# Designing a nanobody against CutA, swap by swap

The target, bacterial divalent-cation tolerance protein CutA: MDYAFILTTVSTEEEGHMIANELVKNKLAACVNIVPKVHSVYEWENAIQNETEVLLMIKTTKAREKDIYQTVQSLHSYDTPELITLPIDNGSDTYLHWLENSVRSTATE

The starting nanobody, numbered sequentially along its chain: EVKLVESGGGLVQPGGSLRLSCAASGFTFSSWNMGWYRQTPGKQRDLVADIKPSDHAVYGDSVKGRFTISRDNTKNTVYLQMNSLKPEDTAVYYCARFYRFHLSARFYWGQGTQVTVSS

The predicted pose of the binder on its target:
């Protein structure tokens, strides 16, 4: 079983909650942590931007990755949102078992 | 190069309807967010509605339930159906193509079409 950890940033906590609830309701993610304040530094049109954003940490399986990317892309206010997958190398057995069971396909209910 | 041409504005009585169209060219229309904004003299442009390539739409609070945005990717056109028009809907309506990256945005604007709601 390949476990995955997906990162995205959103503009507001309200947007973060909306996306997180959608992912968990549809069993695409087991848990989404919402970190209400991260500082983003990046270049836009030859100027350094300094902004405050909200980070979502999405715990799931690799099998759900494509559906999560599609769902977040469709809901996200940004056109090129951060969507980065990190493999989960290891975790506690009881947590990873819970994670896997939480993201079962609706077809396998 | 990029062109956005609005049409369908005009004078209408309160309670009436109008349909705005925006014909787009010079870019891959199906890949871009499109929207309608409006401006009254002396004020900033306010969001009326926007629509993603996926057809997901967002509306300004004052127009929810009365206005509907839609897009036709085969005709490179975005529409705004405006029903139950009120005098406060009087404004210049701008078609926009836009792109958001983090909290930054880039807009390309049409020339605008006047909508006037009065008896």

Nothing here was measured in a lab: every structure and every effect on binding is a model's prediction.

## Step 1: Position 102

Problem: Does swapping the nanobody's histidine 102 to threonine lose or gain affinity?

Solution: It loses predicted affinity. His102, in the CDR3 loop, rests against CutA's Tyr42 and Glu53 and hydrogen-bonds to the latter. Threonine may be too short to do the same, though the variant cannot be placed with confidence. The starting design stays.

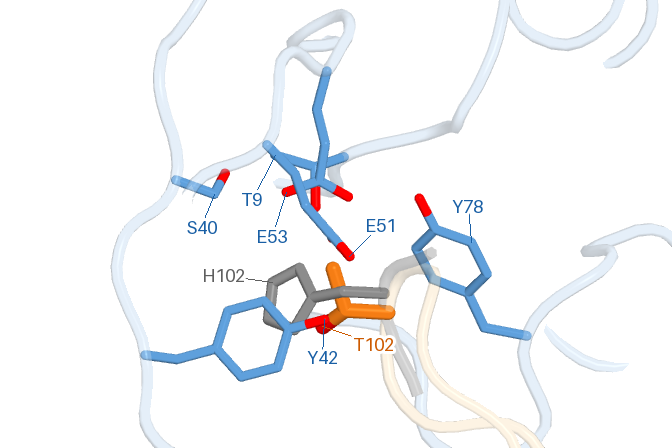
Histidine 102 to threonine near CutA's Tyr42 and Glu53, with the old side chain gray, the new one orange and target residues blue. Dashes in these pictures mark polar contacts in a single prediction; the description keeps to bonds found in a majority of the models.

## Step 2: Position 103

Problem: If we changed leucine 103 to histidine, would binding suffer?

Solution: No, it is predicted to hold steady. Either CDR3 residue touches CutA's Ser11 and Glu51 and bonds to Glu51 through its own backbone. Histidine adds a hydrogen bond to the target's Thr52 backbone, but the nanobody's Ser104 loses its backbone bond to CutA's Tyr42. The changes may cancel, and leucine stays.

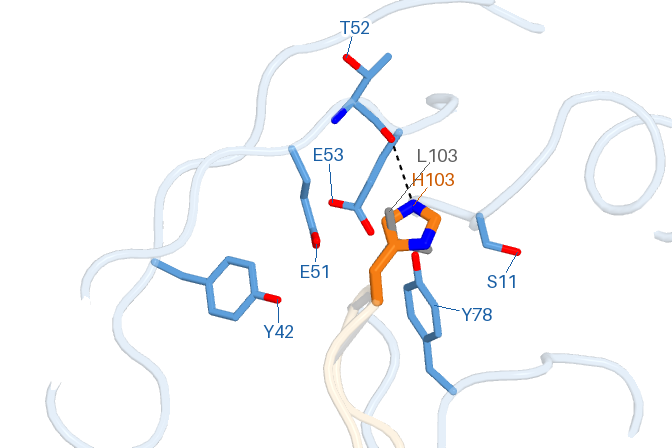
Leucine 103 to histidine beside CutA's Ser11, Glu51 and Thr52.

## Step 3: Position 99

Problem: Would tyrosine 99 to leucine help or hurt the interaction?

Solution: Hurt, the model says. Tyr99 in CDR3 lies against CutA's Trp44 and Asp79 and hydrogen-bonds to Thr80. The variant's pose is uncertain, but leucine has neither an aromatic ring nor a hydroxyl to offer this partly polar patch.

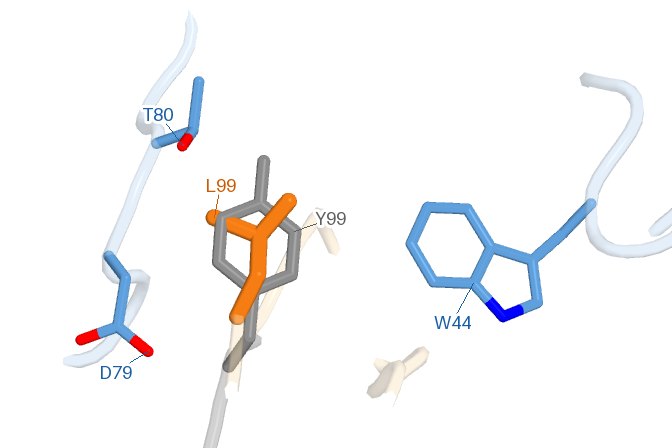
Tyrosine 99 to leucine beside CutA's Trp44, Asp79 and Thr80.

## Step 4: Position 106

Problem: Does arginine 106 to aspartate lower or raise affinity?

Solution: It lowers predicted affinity. Arg106 in CDR3 forms a salt bridge with CutA's Glu45. No reliable pose emerges for aspartate, but reversing the charge plausibly turns attraction into repulsion.

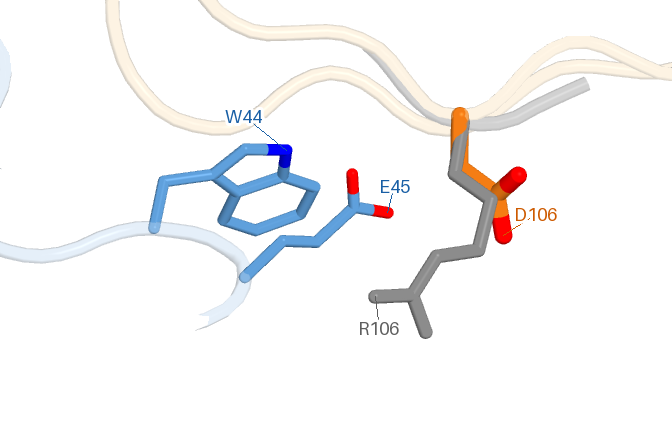
Arginine 106 to aspartate near CutA's Trp44 and Glu45.

## Step 5: Position 101

Problem: Would binding suffer if we swapped phenylalanine 101 to valine?

Solution: Yes, it is expected to suffer. This CDR3 ring nestles against CutA's Tyr42, Trp44 and Thr80. The smaller valine probably cannot cover that surface, although its placement is unresolved.

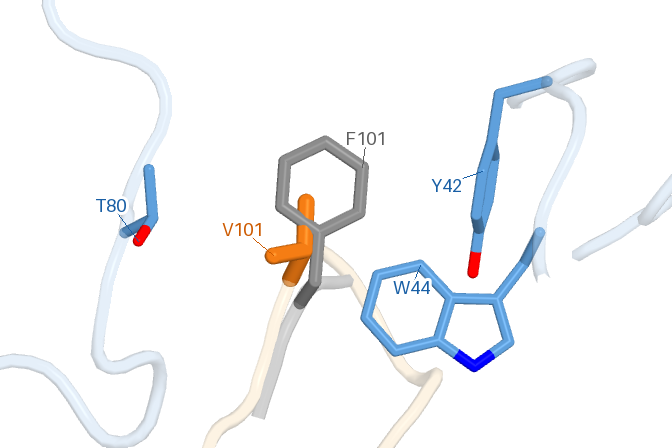
Phenylalanine 101 to valine beside CutA's Tyr42, Trp44 and Thr80.

## Step 6: Positions 98, 99 and 102

Problem: Would phenylalanine 98 to arginine, tyrosine 99 to lysine and histidine 102 to threonine together help or hurt?

Solution: Hurt, by the model's estimate. Phe98 only grazes CutA's Asp79, while the other CDR3 swaps remove rings that hydrogen-bond to its Thr80 and Glu53. Thr102 is already unfavorable alone, but there is no trustworthy pose to show what each swap contributes.

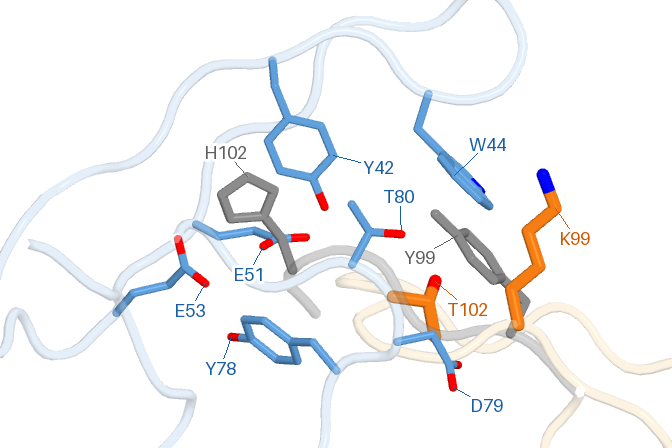
Tyrosine 99 to lysine and histidine 102 to threonine, laid onto the earlier design's pose near CutA's Trp44, Glu53 and Thr80.

## Step 7: Position 98

Problem: Does phenylalanine 98 to valine lose or gain affinity?

Solution: It gains predicted affinity. Both residues merely brush CutA's Asp79, so their own contacts do not explain the result. The nanobody's Arg106 now leans on CutA's Trp44, suggesting that CDR3 may settle differently. The Val98 variant becomes the best design so far.

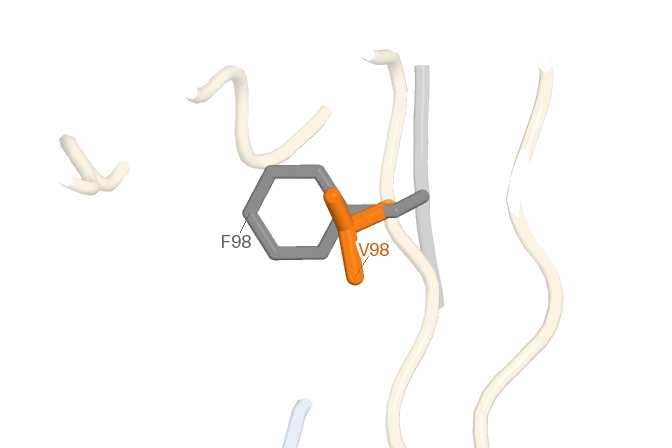
Phenylalanine 98 to valine, with no target residue close enough to draw.

## Step 8: Position 99

Problem: With Val98 in place, would binding suffer from tyrosine 99 to leucine?

Solution: Yes, predicted binding suffers again, and the model finds no dependable pose. Val98 apparently cannot make up for removing the tyrosine that engages CutA's Trp44, Asp79 and Thr80.

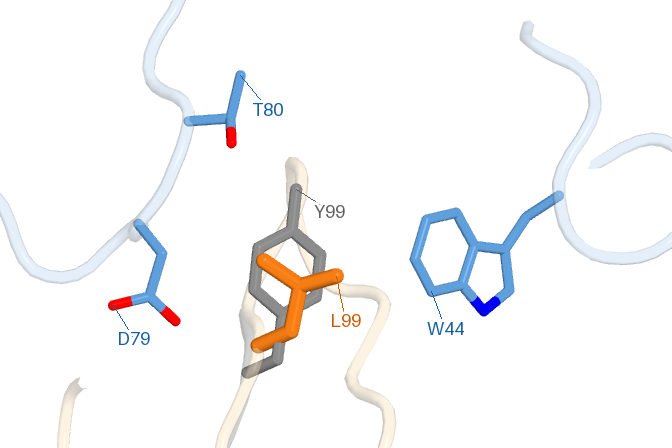
Tyrosine 99 to leucine near CutA's Trp44, Asp79 and Thr80.

## Step 9: Position 33

Problem: Would asparagine 33 to threonine help or hurt?

Solution: Help, and by a large predicted margin. Asn33 in CDR1 hydrogen-bonds to CutA's Asp79 in the starting design, but only skims Ser77 and Asp79 in the best design so far. Threonine makes that bond to Asp79.

CDR2 also gains hydrogen bonds, from Lys52 to the target's Tyr78 backbone and from Ser54 to its Ser74 backbone. The compact hydroxyl side chain may let both loops seat more closely. Thr33 is carried forward.

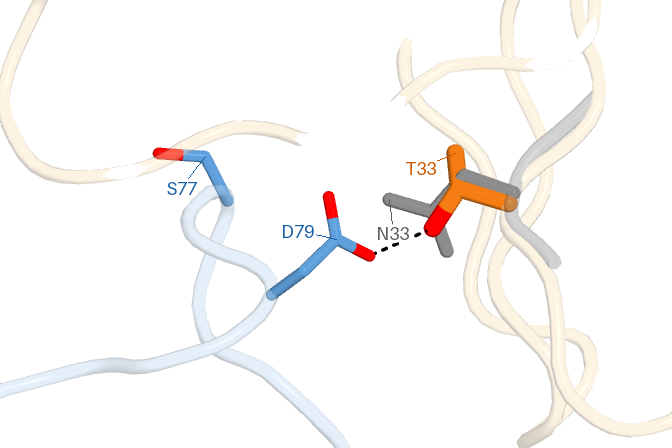
Asparagine 33 to threonine beside CutA's Ser77 and Asp79.

## Step 10: Position 104

Problem: Does serine 104 to arginine lose or gain affinity?

Solution: Neither, according to the prediction. Ser104 in CDR3 hydrogen-bonds to CutA's Tyr42 and touches Trp44. Arginine lies along both rings, hydrogen-bonds to the target's Gln49 and forms a salt bridge with Glu51. However, the bonds to Tyr42 disappear, as does the backbone bond from the nanobody's Leu103 to Glu51. It looks like an even trade, and serine stays.

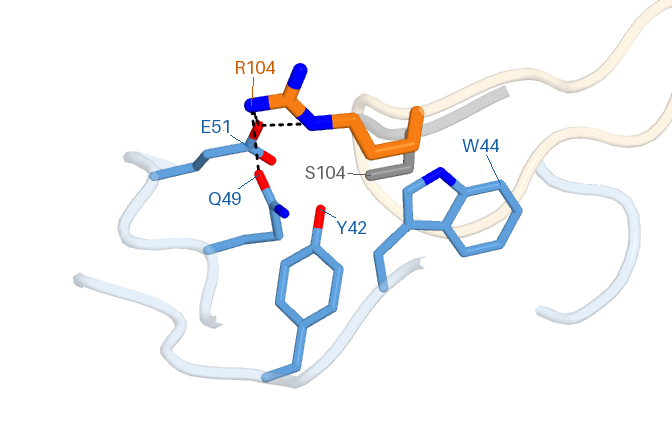
Serine 104 to arginine among CutA's Tyr42, Trp44, Gln49 and Glu51.

## Step 11: Positions 58, 98 and 104

Problem: If we combined valine 58 to phenylalanine, valine 98 to isoleucine and serine 104 to arginine, would binding suffer?

Solution: No, it is predicted to improve. Val58 in CDR2 has no consistent contact, whereas phenylalanine reaches CutA's His76 and Ser77. Ile98 still only grazes the target's Asp79, and Arg104 again engages its Gln49 and Glu51.

The new ring is a plausible contributor, since Arg104 alone makes little difference, but no single swap can take the credit. All three enter the best design so far.

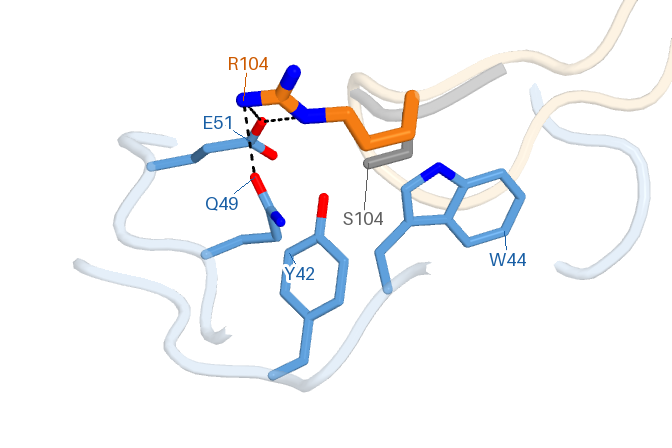
Serine 104 to arginine beside CutA's Tyr42, Trp44, Gln49 and Glu51.

## Step 12: Position 99

Problem: Would tyrosine 99 to leucine help or hurt this updated design?

Solution: Hurt, with a large predicted loss. Leucine keeps contact with CutA's Asp79 but gives up Trp44 and Thr80, including the hydrogen bond. A hydrophobic side chain seems insufficient without tyrosine's reach and polar tip.

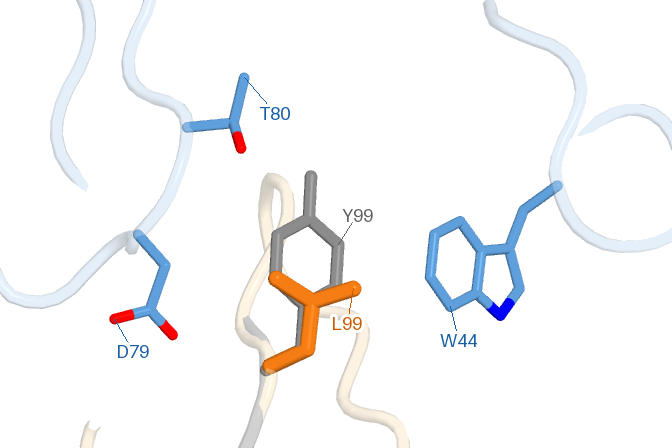
Tyrosine 99 to leucine with CutA's Trp44, Asp79 and Thr80.

## Step 13: Position 33

Problem: Does threonine 33 to aspartate lower or raise affinity?

Solution: It lowers predicted affinity sharply. The hydrogen bond to CutA's Asp79 gives way to a close encounter between negative charges, which likely repel. The nanobody's Phe58 also loses touch with the target's His76.

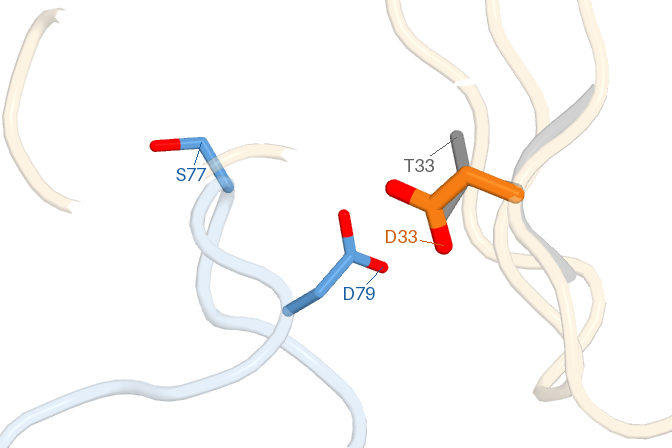
Threonine 33 to aspartate beside CutA's Ser77 and Asp79.

## Step 14: Position 52

Problem: If we swapped lysine 52 to tyrosine, would binding suffer?

Solution: Yes, modelled binding suffers badly. Lys52 in CDR2 forms a salt bridge with CutA's Asp79 and hydrogen-bonds to the backbone of His76 and Tyr78. Tyrosine instead touches the target's Ser77 and bonds to its backbone. A neutral ring appears a poor substitute for a charged amine among these oxygen atoms.

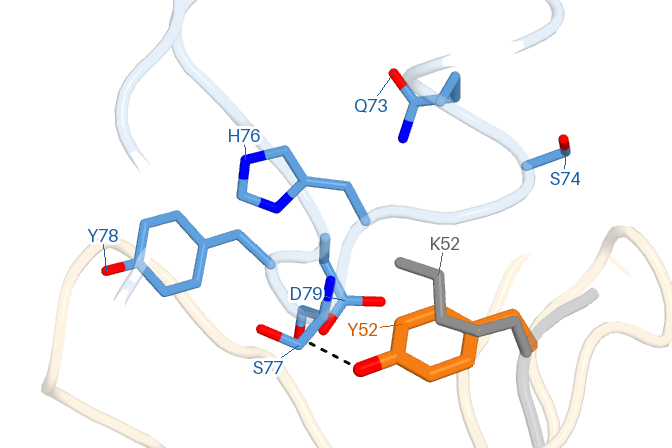
Lysine 52 to tyrosine near CutA's His76, Ser77, Tyr78 and Asp79.

## Step 15: Position 99

Problem: Would tyrosine 99 to histidine help or hurt?

Solution: Hurt, though the predicted loss is smaller than leucine's in step 12. Histidine still touches CutA's Asp79 and hydrogen-bonds to Thr80, but no longer fits snugly against Trp44 or Thr80. The comparison suggests that both the hydrogen bond and the larger ring matter.

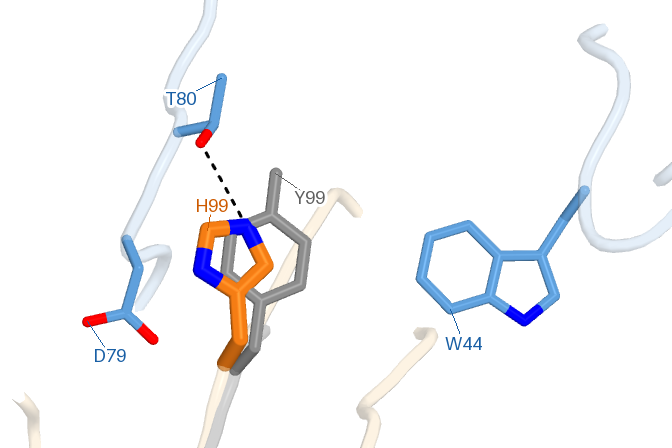
Tyrosine 99 to histidine beside CutA's Trp44, Asp79 and Thr80.

## Step 16: Position 101

Problem: Does phenylalanine 101 to asparagine lose or gain affinity?

Solution: It loses a great deal of predicted affinity. The small polar side chain leaves CutA's Tyr42 and Trp44 and only brushes Tyr78 and Thr80. Its nanobody neighbors let go too, Tyr99 of Trp44 and His102 of Glu53, so Phe101 may also brace the surrounding loop.

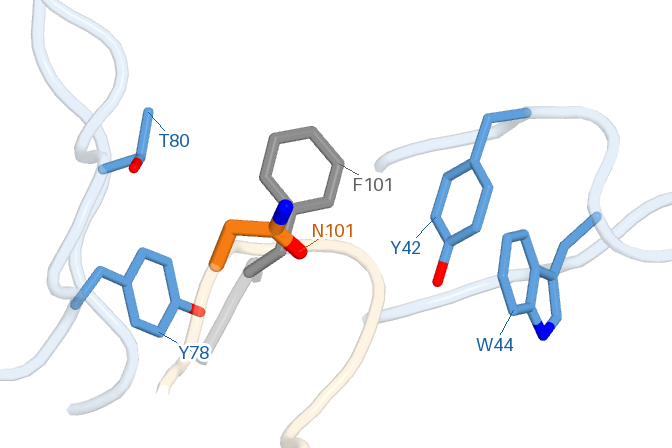
Phenylalanine 101 to asparagine among CutA's Tyr42, Trp44, Tyr78 and Thr80.

## Step 17: Position 58

Problem: Would binding suffer if we changed phenylalanine 58 to lysine?

Solution: Yes, it is expected to weaken. Phenylalanine rests on CutA's His76 and Ser77, while lysine scarcely reaches Ser77. A flat ring probably covers this loop better than a flexible, charged chain.

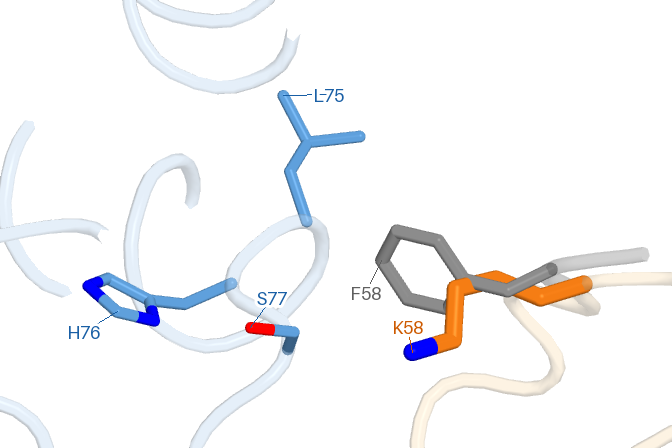
Phenylalanine 58 to lysine near CutA's Leu75, His76 and Ser77.

## Step 18: Positions 56, 101 and 102

Problem: Would histidine 56 to tyrosine, phenylalanine 101 to valine and histidine 102 to tyrosine together help or hurt?

Solution: Hurt severely, the model predicts. In CDR2, Tyr56 keeps contact with CutA's Leu75 and adds Met18. Tyr102 picks up the target's Tyr78 and moves its hydrogen bond from Glu53 to Glu82. Val101 loses CutA's Tyr42 and Thr80, and the nanobody's Tyr99 slips off Trp44. Step 5 makes valine a suspect, but the tyrosines are not tested separately.

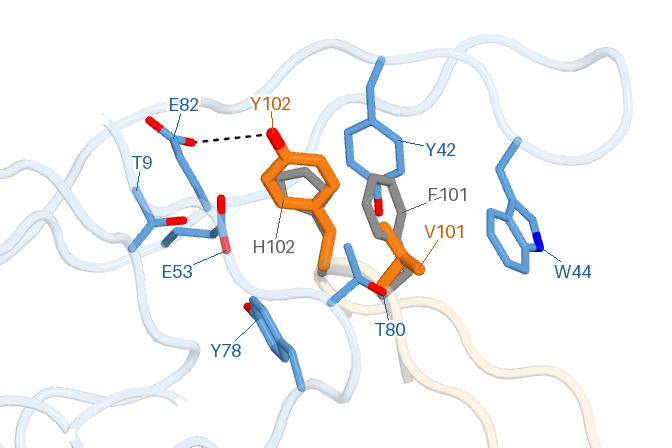
Histidine 102 to tyrosine and phenylalanine 101 to valine near CutA's Tyr42, Trp44, Glu53 and Glu82.

## Step 19: Position 103

Problem: Does leucine 103 to proline lose or gain affinity?

Solution: It loses predicted affinity. Proline keeps contact with CutA's Glu51 but trades Ser11 for Glu53, and the nanobody's Arg104 lies less closely against the target's Gln49. Since histidine is tolerated here, proline's constrained backbone may be the trouble.

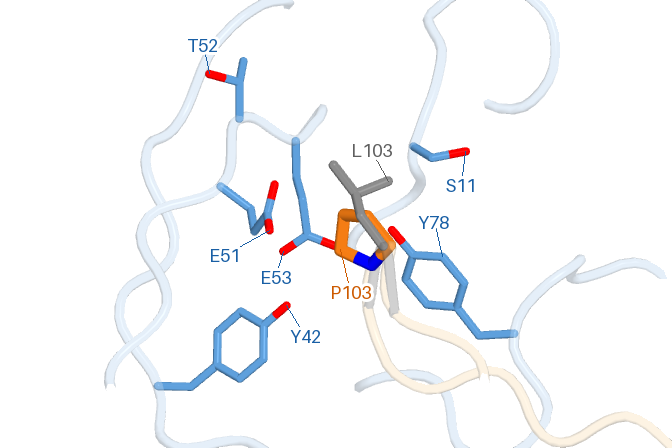
Leucine 103 to proline beside CutA's Ser11, Glu51 and Glu53.

## The best design overall

The design from step 11 ranks highest, with predicted binding far better than the start's. Its net changes are asparagine 33 to threonine, valine 58 to phenylalanine, phenylalanine 98 to isoleucine and serine 104 to arginine, and its interface is modelled with confidence.

Its sequence: EVKLVESGGGLVQPGGSLRLSCAASGFTFSSWTMGWYRQTPGKQRDLVADIKPSDHAFYGDSVKGRFTISRDNTKNTVYLQMNSLKPEDTAVYYCARIYRFHLRARFYWGQGTQVTVSS

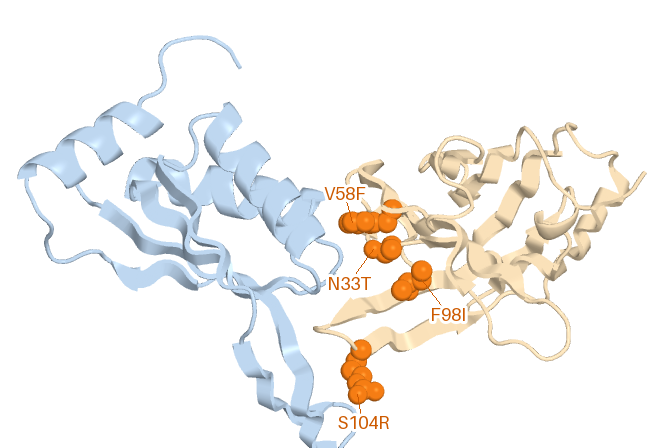
The final complex, with CutA pale blue, the nanobody pale orange and side chains that differ from the start as orange spheres.

## What CutA wants from a binder

Around CutA's Tyr42, Trp44 and Thr80, the predictions favor large aromatic side chains: the binder's Tyr99, which also hydrogen-bonds, and Phe101. Nearby glutamates suit hydrogen-bonding or positive partners, with the binder's His102 meeting Glu53 and Arg106 meeting Glu45.

Along the target's loop from His76 to Asp79, they favor a small hydroxyl side chain at binder position 33, lysine at 52 and probably a ring at 58. Other binder positions allow some choice: leucine or histidine at 103, and serine or arginine at 104. At 98, valine beats phenylalanine despite hardly touching CutA, while isoleucine is tested only in combination.

The predictions argue against shrinking the rings at 99, 101 or 102, putting tyrosine at 52 or proline at 103, and placing a negative charge at 33 or 106, where it would face one of CutA's own.